Side-chain swaps in a nanobody against a clostridial cyclodeaminase/cyclohydrolase domain protein

The target is a cyclodeaminase/cyclohydrolase domain-containing protein from Clostridia, and the binder is a 114-residue nanobody. All structures and binding effects described here come from computational prediction, not from experiments at the bench.

Target sequence: MNDTAKICREISDSADMGKLALSRLIKRCRDASFCSVMADMFANYHELYNDAQEIIRELGRHDSGASPRQKKPMLIGLALNTAIDSTPSHLSEMLVQGCAMSLINIARAENECVRADAKAMCLCKRARRNEQENIQRLLKFV

Starting nanobody, numbered sequentially along the chain: QVQLQESGGGLVQAGGSLRLSCAASGSLSDFDGLGWYRQAPGKQREFVAISLGEKLLYAGSVKGRFTISRDNAKNTVYLQMNSLEPEDTAVYYCNVEKNGVDYWGQGTQVTVSA

Co-folded model of the target and the binder:
Amino acid sequence: MNDTAKICREISDSADMGKLALSRLIKRCRDASFCSVMADMFANYHELYNDAQEIIRELGRHDSGASPRQKKPMLIGLALNTAIDSTPSHLSEMLVQGCAMSLINIARAENECVRADAKAMCLCKRARRNEQENIQRLLKFV
Amino acid sequence: QVQLQESGGGLVQAGGSLRLSCAASGSLSDFDGLGWYRQAPGKQREFVAISLGEKLLYAGSVKGRFTISRDNAKNTVYLQMNSLEPEDTAVYYCNVEKNGVDYWGQGTQVTVSA
Repeated sequence: MNDTAKICREISDSADMGKLALSRLIKRCRDASFCSVMADMFANYHELYNDAQEIIRELGRHDSGASPRQKKPMLIGLALNTAIDSTPSHLSEMLVQGCAMSLINIARAENECVRADAKAMCLCKRARRNEQENIQRLLKFV
Repeated sequence: QVQLQESGGGLVQAGGSLRLSCAASGSLSDFDGLGWYRQAPGKQREFVAISLGEKLLYAGSVKGRFTISRDNAKNTVYLQMNSLEPEDTAVYYCNVEKNGVDYWGQGTQVTVSA
């Protein structure tokens, strides 16, 4: 198994899920400051997604991001939880939990994929730092 | 299956304007997100403008110059591009998203000459 492909697929899946979650929460958001943070996070996930996809393509592989099996449960959960409570406190708590899960998955991939190319490892460090920064910014709204 | 057809691309001088159109095969209200992306030669496809319900997101490089809009009666999404610069030269793609699945058009070329 190619370590570069594995780590980039993890980054791609995490970023794809992040973009989708944010697209739903941004629709519900009524606080300008919180919406601005989420829009910035969306843009950052989009860049990470594209960079991961480019490396996968350079390896001659195809990837379409996170699967419907991953996306459907998240969308259902977001719809139910935000229908009950769409305050910045609740939405930021949900996002922090998602960022923490993403951070763990990225770190696990980094620990397992020791032979990944320098470009992929650099992207992985960016993805990890992005999630850490997201958590710090979001905690202000919890 | 959703089908998207872009039109309105072409050659324009710097400072000029173009309006891109994207006709969708289904109702625009059925989609969770509508957007425009672009890919310049040798670069990655980047987002340009995204409509998430009534919320609009723009890439920093086009904010204030480009406007995304829609006509629900015609099932058409638009991108109004003003004050075009050579750096805006790219293939522009229409995108819609439903239940986490992205659908893409074939793209339309926009070329901005100095």

The nanobody sits against a mostly helical surface. Its Asp32 (CDR1) and Glu97 (CDR3) form salt bridges with target Arg24. In CDR2, Ile50, Leu52, Lys55 and Leu57 cover a patch built around target Ile26 and Phe42. Framework residues join in, with Tyr37 and Phe47 against target His46, and Gln44 against target Asn50 and Glu54.

Every swap is made in the nanobody, and each mutant is built on and compared with the baseline, the best design so far.

Mutant 1. For D32E/L52I, the predicted affinity falls far below the baseline. Asp32 pairs with target Arg24 and hydrogen-bonds through its backbone to Lys27, while Leu52 lies against target Ser23, Ile26 and Lys27. The mutant has no dependable placement. Both swaps preserve chemical character, so side-chain length or branching may matter here.

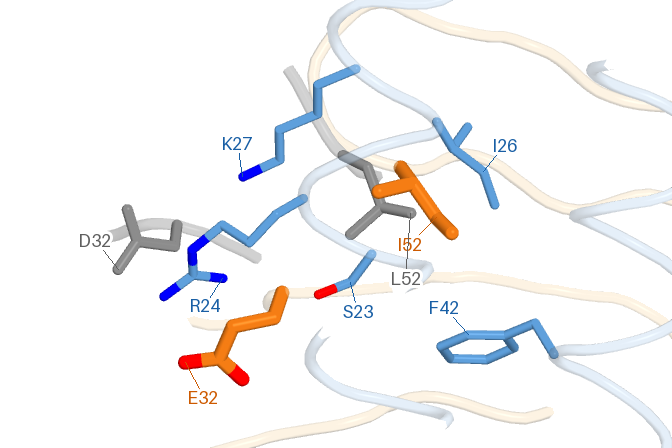
D32E/L52I near target Ser23, Arg24, Ile26 and Lys27, with old side chains gray, new ones orange and target residues blue. Only one of the repeated predictions is pictured each time, with dashes for its possible hydrogen bonds; some don't hold up in repeat predictions, and the text doesn't count them.

Mutant 2. Owing to D32G/E97D, the modelled complex weakens sharply. Both partners of target Arg24 change at once: glycine removes one carboxylate, and aspartate shortens the reach of the other. Poorer pairing with the arginine is a plausible cause, though the mutant's position is too uncertain to confirm it.

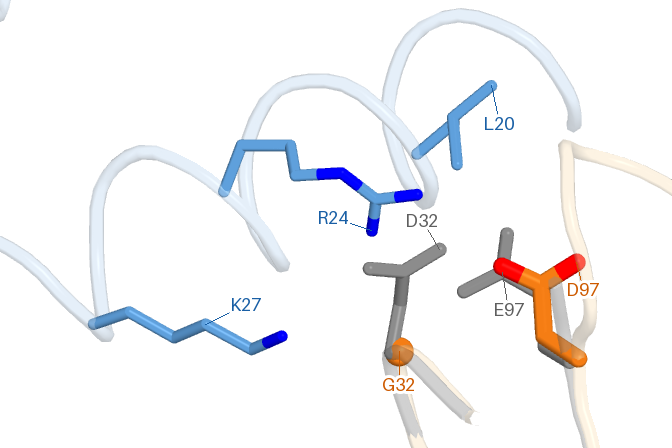
D32G/E97D overlaid on the baseline pose, beside target Leu20, Arg24 and Lys27.

Mutant 3. L52Y/K55R is predicted to leave the nanobody much less able to bind. Lys55 rests on target Ile26 and hydrogen-bonds to the backbone of Cys29, in a target loop. Arginine keeps the charge but broadens the tip, and tyrosine puts a ring where Leu52 meets the helix. No clear binding mode emerges, and either could be crowding the site.

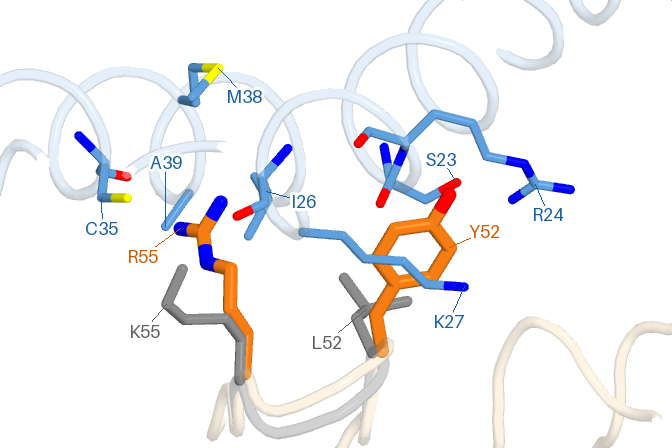
L52Y/K55R overlaid on the baseline pose, near target Ser23, Ile26, Lys27 and Cys35.

Mutant 4. Carrying D32Q/L52E, the nanobody is expected to be a far weaker binder than the baseline. Glutamine cannot make Asp32's salt bridge to target Arg24, and glutamate brings charge to where Leu52 touches target Ile26. The nearby target Lys27 might seem a partner for that acid, but the mutant finds no convincing fit.

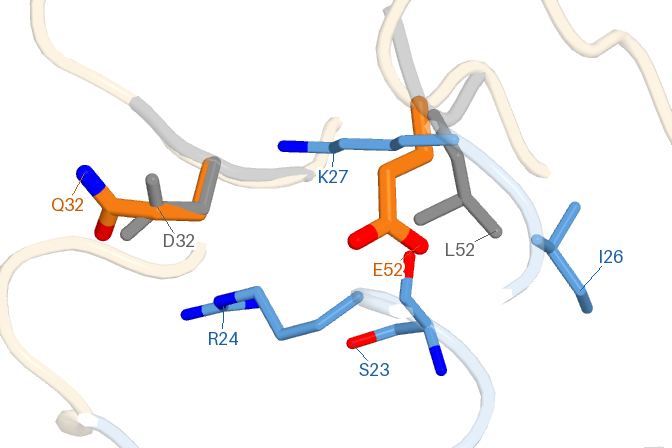
D32Q/L52E overlaid on the baseline pose, beside target Ser23, Arg24, Ile26 and Lys27.

Mutant 5. The affinity forecast for L57I/G100D is a steep decline. Leu57 lies on target Ile26 and Phe42, and the backbone of Gly100 hydrogen-bonds to target Lys71. Isoleucine stays hydrophobic, whereas aspartate adds charge and restricts the CDR3 backbone. That makes G100D the more drastic change, but with no reliable placement the cause stays open.

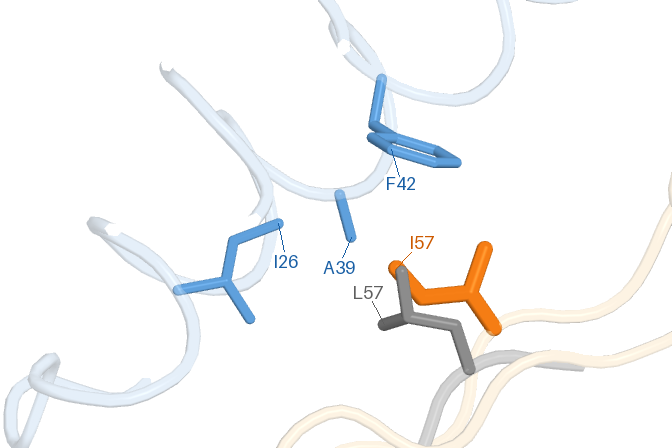
L57I with target Ile26, Ala39 and Phe42.

Mutant 6. With K55W/G100I, the predicted complex becomes much weaker. Tryptophan replaces the flexible amine-tipped chain that reaches the backbone of target Cys29, and isoleucine adds branched bulk to the glycine bonded to target Lys71. The binding geometry is unresolved, so the extra hydrophobic surface brings no evident new packing.

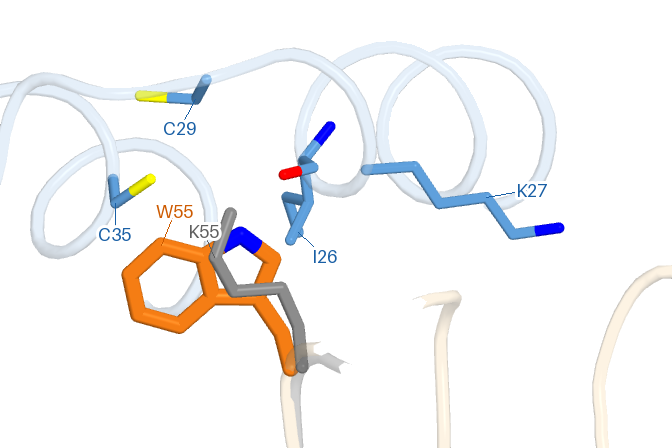
K55W overlaid on the baseline pose, near target Ile26, Lys27, Cys29 and Cys35.

Mutant 7. L56N/K98R is predicted to make the nanobody better able to bind, and it becomes the baseline. Neither position, in CDR2 and CDR3 respectively, touches the target consistently before or after. The differences appear in the framework. Gln44 trades its hydrogen bond to target Asp51 for one to Arg57 and packs against target Gln53. The backbone of Gly42 also bonds to target Arg57, while that of Arg45 lets go of target Asn50. The swaps may act indirectly through loop shape, and neither can be credited alone.

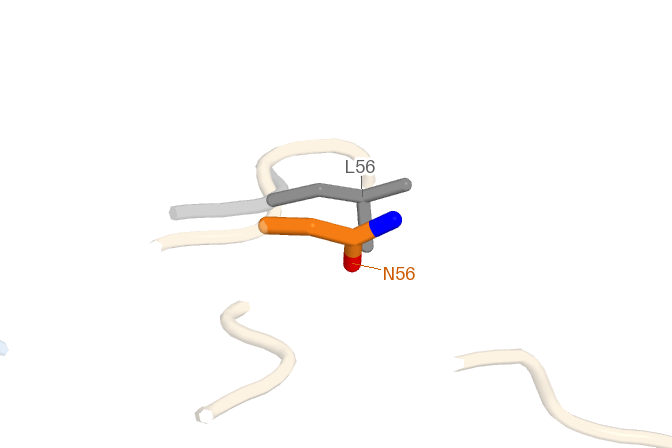
L56N, with no target residue close enough to be drawn.

Mutant 8. With G53R/K55H, the nanobody is predicted to bind far more weakly than the new baseline. There, Gly53 only brushes target Lys27, while Lys55 bonds to the backbone of target Ile26 and Cys29 and lies against Ile26 and Cys35. Arginine brings positive charge near the target's lysine, and histidine may be too short to reach that backbone. The mutant cannot be placed with confidence.

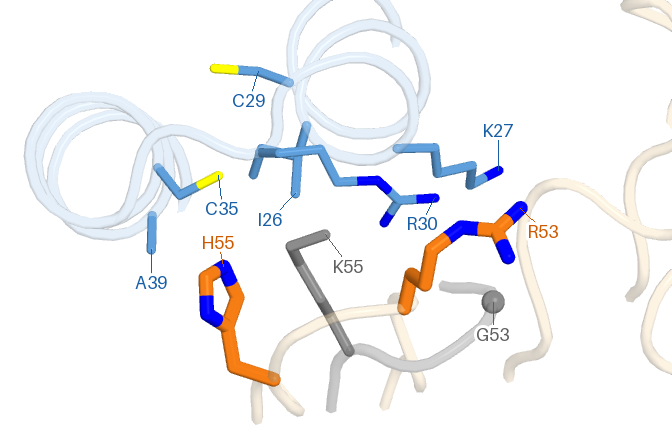
G53R/K55H near target Ile26, Lys27, Cys29, Arg30 and Cys35.

Mutant 9. For L57V/G100V, computed affinity drops a long way. In this baseline Leu57 rests on target Phe42, and Gly100 skims target Leu20, Arg24, Lys71 and Leu75. The first valine trims a hydrophobic side chain, and the second adds one where there may be little room. The resulting arrangement is too uncertain to show which matters.

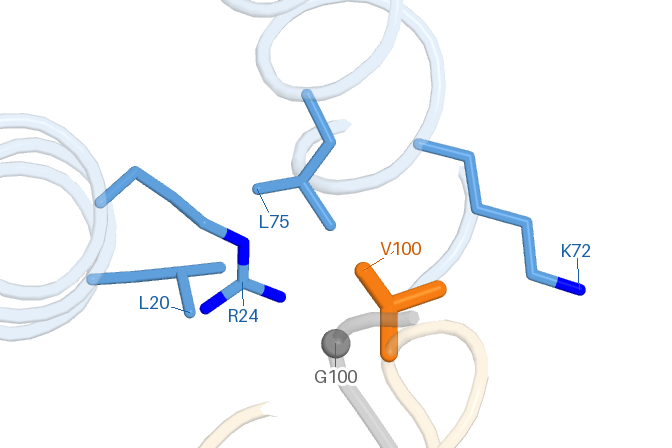
G100V overlaid on the baseline pose, near target Leu20, Arg24, Lys72 and Leu75.

Mutant 10. Owing to L52F/N99T, the modelled interaction weakens greatly. Phenylalanine keeps position 52 hydrophobic but sets a rigid ring against target Ser23, Ile26 and Lys27. Threonine replaces a CDR3 asparagine that only grazes target Arg24 and Leu75. No trustworthy fit results, hinting that hydrophobicity alone may not be enough at 52.

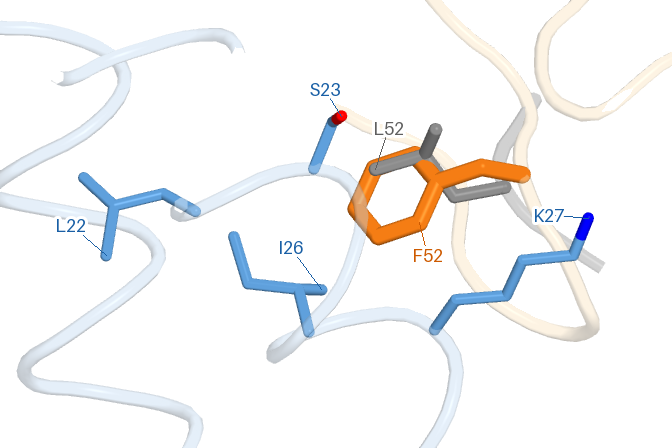
L52F overlaid on the baseline pose, beside target Leu22, Ser23, Ile26 and Lys27.

Mutant 11. I50Y/N99V is expected to leave the nanobody far less able to bind. Ile50 makes a nonpolar contact with target Phe42, and a larger tyrosine could obstruct it instead of stacking on the ring. Valine removes Asn99's amide near target Arg24. Both explanations are tentative, since the mutant has no well-defined position.

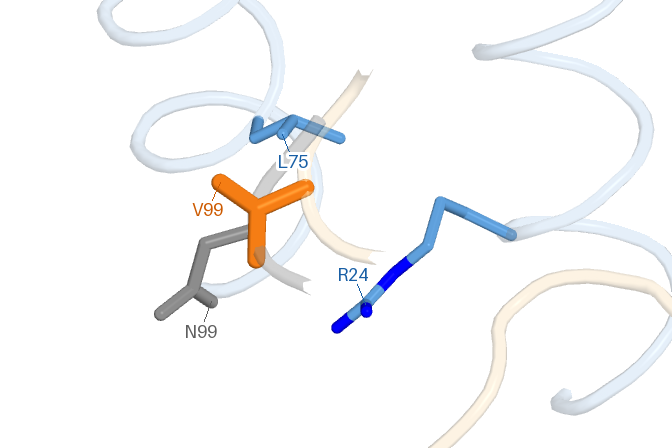
N99V with target Arg24 and Leu75.

Mutant 12. Carrying L52E/G100M, the nanobody is predicted to be a much poorer binder. Glutamate again replaces the leucine against target Ile26, now with Asp32 intact. Methionine might in principle reach target Leu20 or Leu75 from position 100, but no credible complex forms to support this. A partly buried charge or a crowded CDR3 could each be responsible.

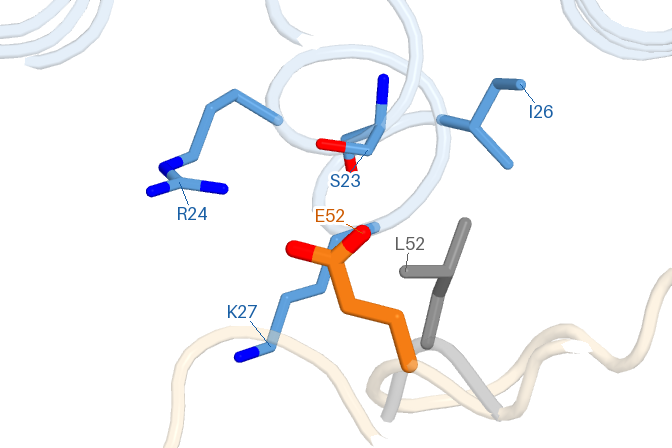
L52E overlaid on the baseline pose, beside target Ser23, Arg24, Ile26 and Lys27.

Mutant 13. The affinity prediction for L52A/N99Y is a large decline. The nanobody adopts a different orientation, in which Ala52 touches target Leu80 instead of Ser23, Ile26 and Lys27, and Tyr99 just brushes target Leu20 and Leu75. Alanine may be too small to hold CDR2 on its original patch, although the tyrosine could also drive the move.

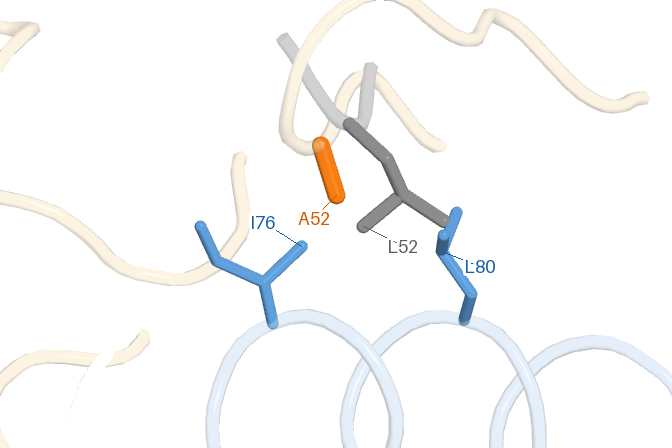
L52A near target Ile76 and Leu80, with the baseline nanobody overlaid on the new pose.

Mutant 14. With N99V/D102N, the computed complex weakens substantially. Val99 still skims target Arg24 and Leu75, and Asn102, like the aspartate, skims target Lys71. Elsewhere, Gln44 loses its hydrogen bond to target Arg57 and Lys55 loses its bond to the backbone of target Ile26, while Phe47's backbone gains one to target His46. Removing an acid near a lysine may cost some attraction, but the local contacts do not explain so large a drop.

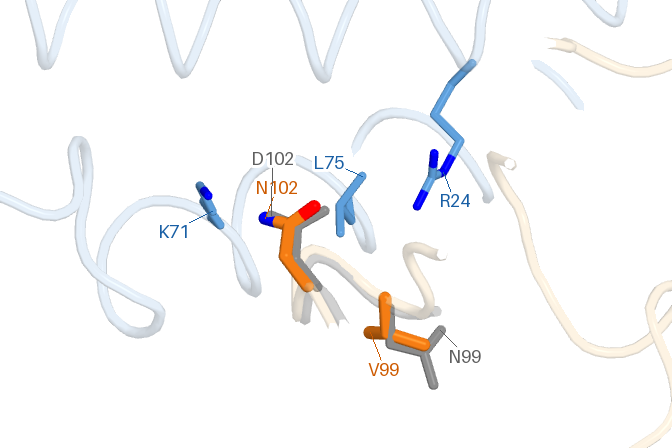
N99V/D102N with target Arg24, Lys71 and Leu75.

Mutant 15. L52F/G53Y is predicted to leave the nanobody much less capable of binding. Two neighboring rings replace the leucine on target Ser23, Ile26 and Lys27 and the glycine at the edge of Lys27. The mutant settles into no clear position, consistent with limited room between this CDR2 stretch and the target helix.

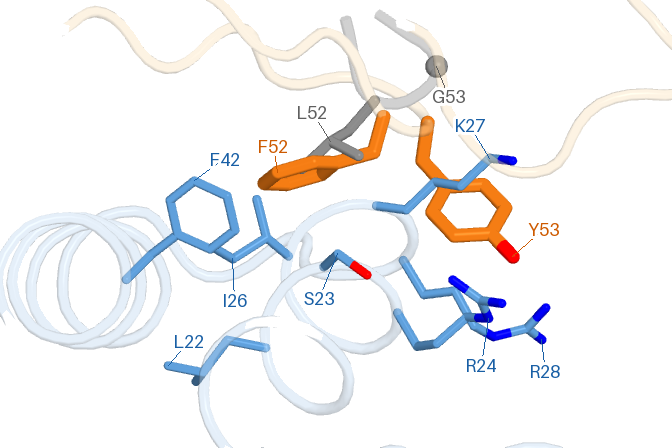
L52F/G53Y overlaid on the baseline pose, near target Ser23, Ile26, Lys27 and Arg28.

Mutant 16. Carrying K55P/L57F, the nanobody is expected to bind far more weakly than the baseline. Proline cannot donate Lys55's hydrogen bonds to the backbone of target Ile26 and Cys29, and it constrains CDR2. Phenylalanine enlarges the side chain facing target Phe42. Either could disturb the patch, and the placement is unreliable.

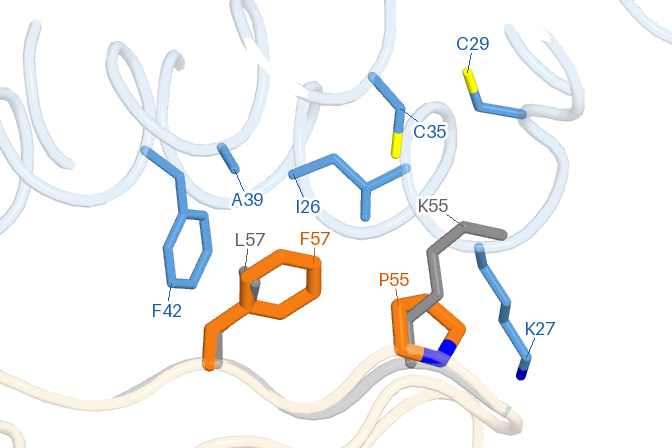
K55P/L57F overlaid on the baseline pose, near target Ile26, Cys29, Cys35 and Phe42.

Mutant 17. For L34V/L57V, predicted affinity improves on the baseline, and both swaps are kept. Position 34, in CDR1, has no lasting target contact with either side chain. Where Leu57 meets only target Phe42, Val57 packs against Ile26, Ala39 and Phe42, so the shorter chain may let CDR2 nestle closer. L57V also appears in mutant 9, which points to G100V as the likelier problem there, though L34V may be contributing here.

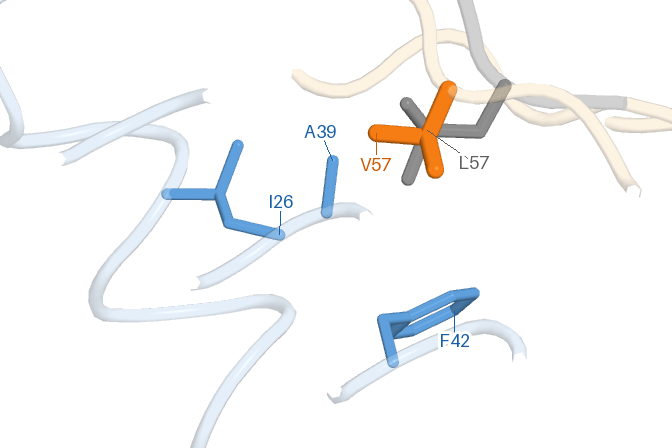
L57V with target Ile26, Ala39 and Phe42.

The best design overall is mutant 17. It carries L34V/L56N/L57V/K98R, has a confidently modelled interface and is predicted to bind far better than the starting nanobody.

Final sequence: QVQLQESGGGLVQAGGSLRLSCAASGSLSDFDGVGWYRQAPGKQREFVAISLGEKNVYAGSVKGRFTISRDNAKNTVYLQMNSLEPEDTAVYYCNVERNGVDYWGQGTQVTVSA

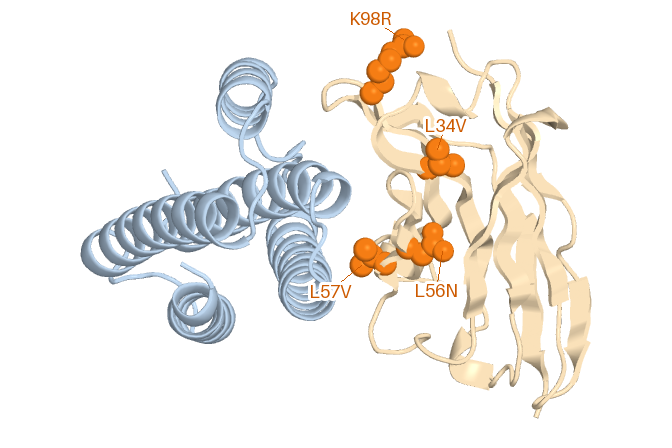
The whole final complex, with the target pale blue, the nanobody pale orange and side chains that differ from the start as orange spheres.

The predictions favor a binder that meets target Arg24 with acidic side chains, here Asp32 and Glu97. Around target Ile26, Ala39 and Phe42 they favor modest aliphatic residues: Ile50, Leu52 and Val57. Lys55 supplies a long, slim hydrogen-bond donor for the backbone of target Cys29. In the framework, aromatic Tyr37 and Phe47 cover target His46, and polar Gln44 engages Gln53, Glu54 and Arg57, although these positions are never swapped.

The predictions disfavor aromatic bulk on the contact face of CDR2, and every mutant that replaces Asp32, Leu52, Gly53, Lys55, Asn99 or Gly100 fares far worse, even when a swap looks conservative. Because all swaps come in pairs, these preferences are inferences. What the models favor is keeping the charged anchors and the small CDR3 residues, trying a compact hydrophobic side chain at 57, and exploring neighboring positions that do not touch the target.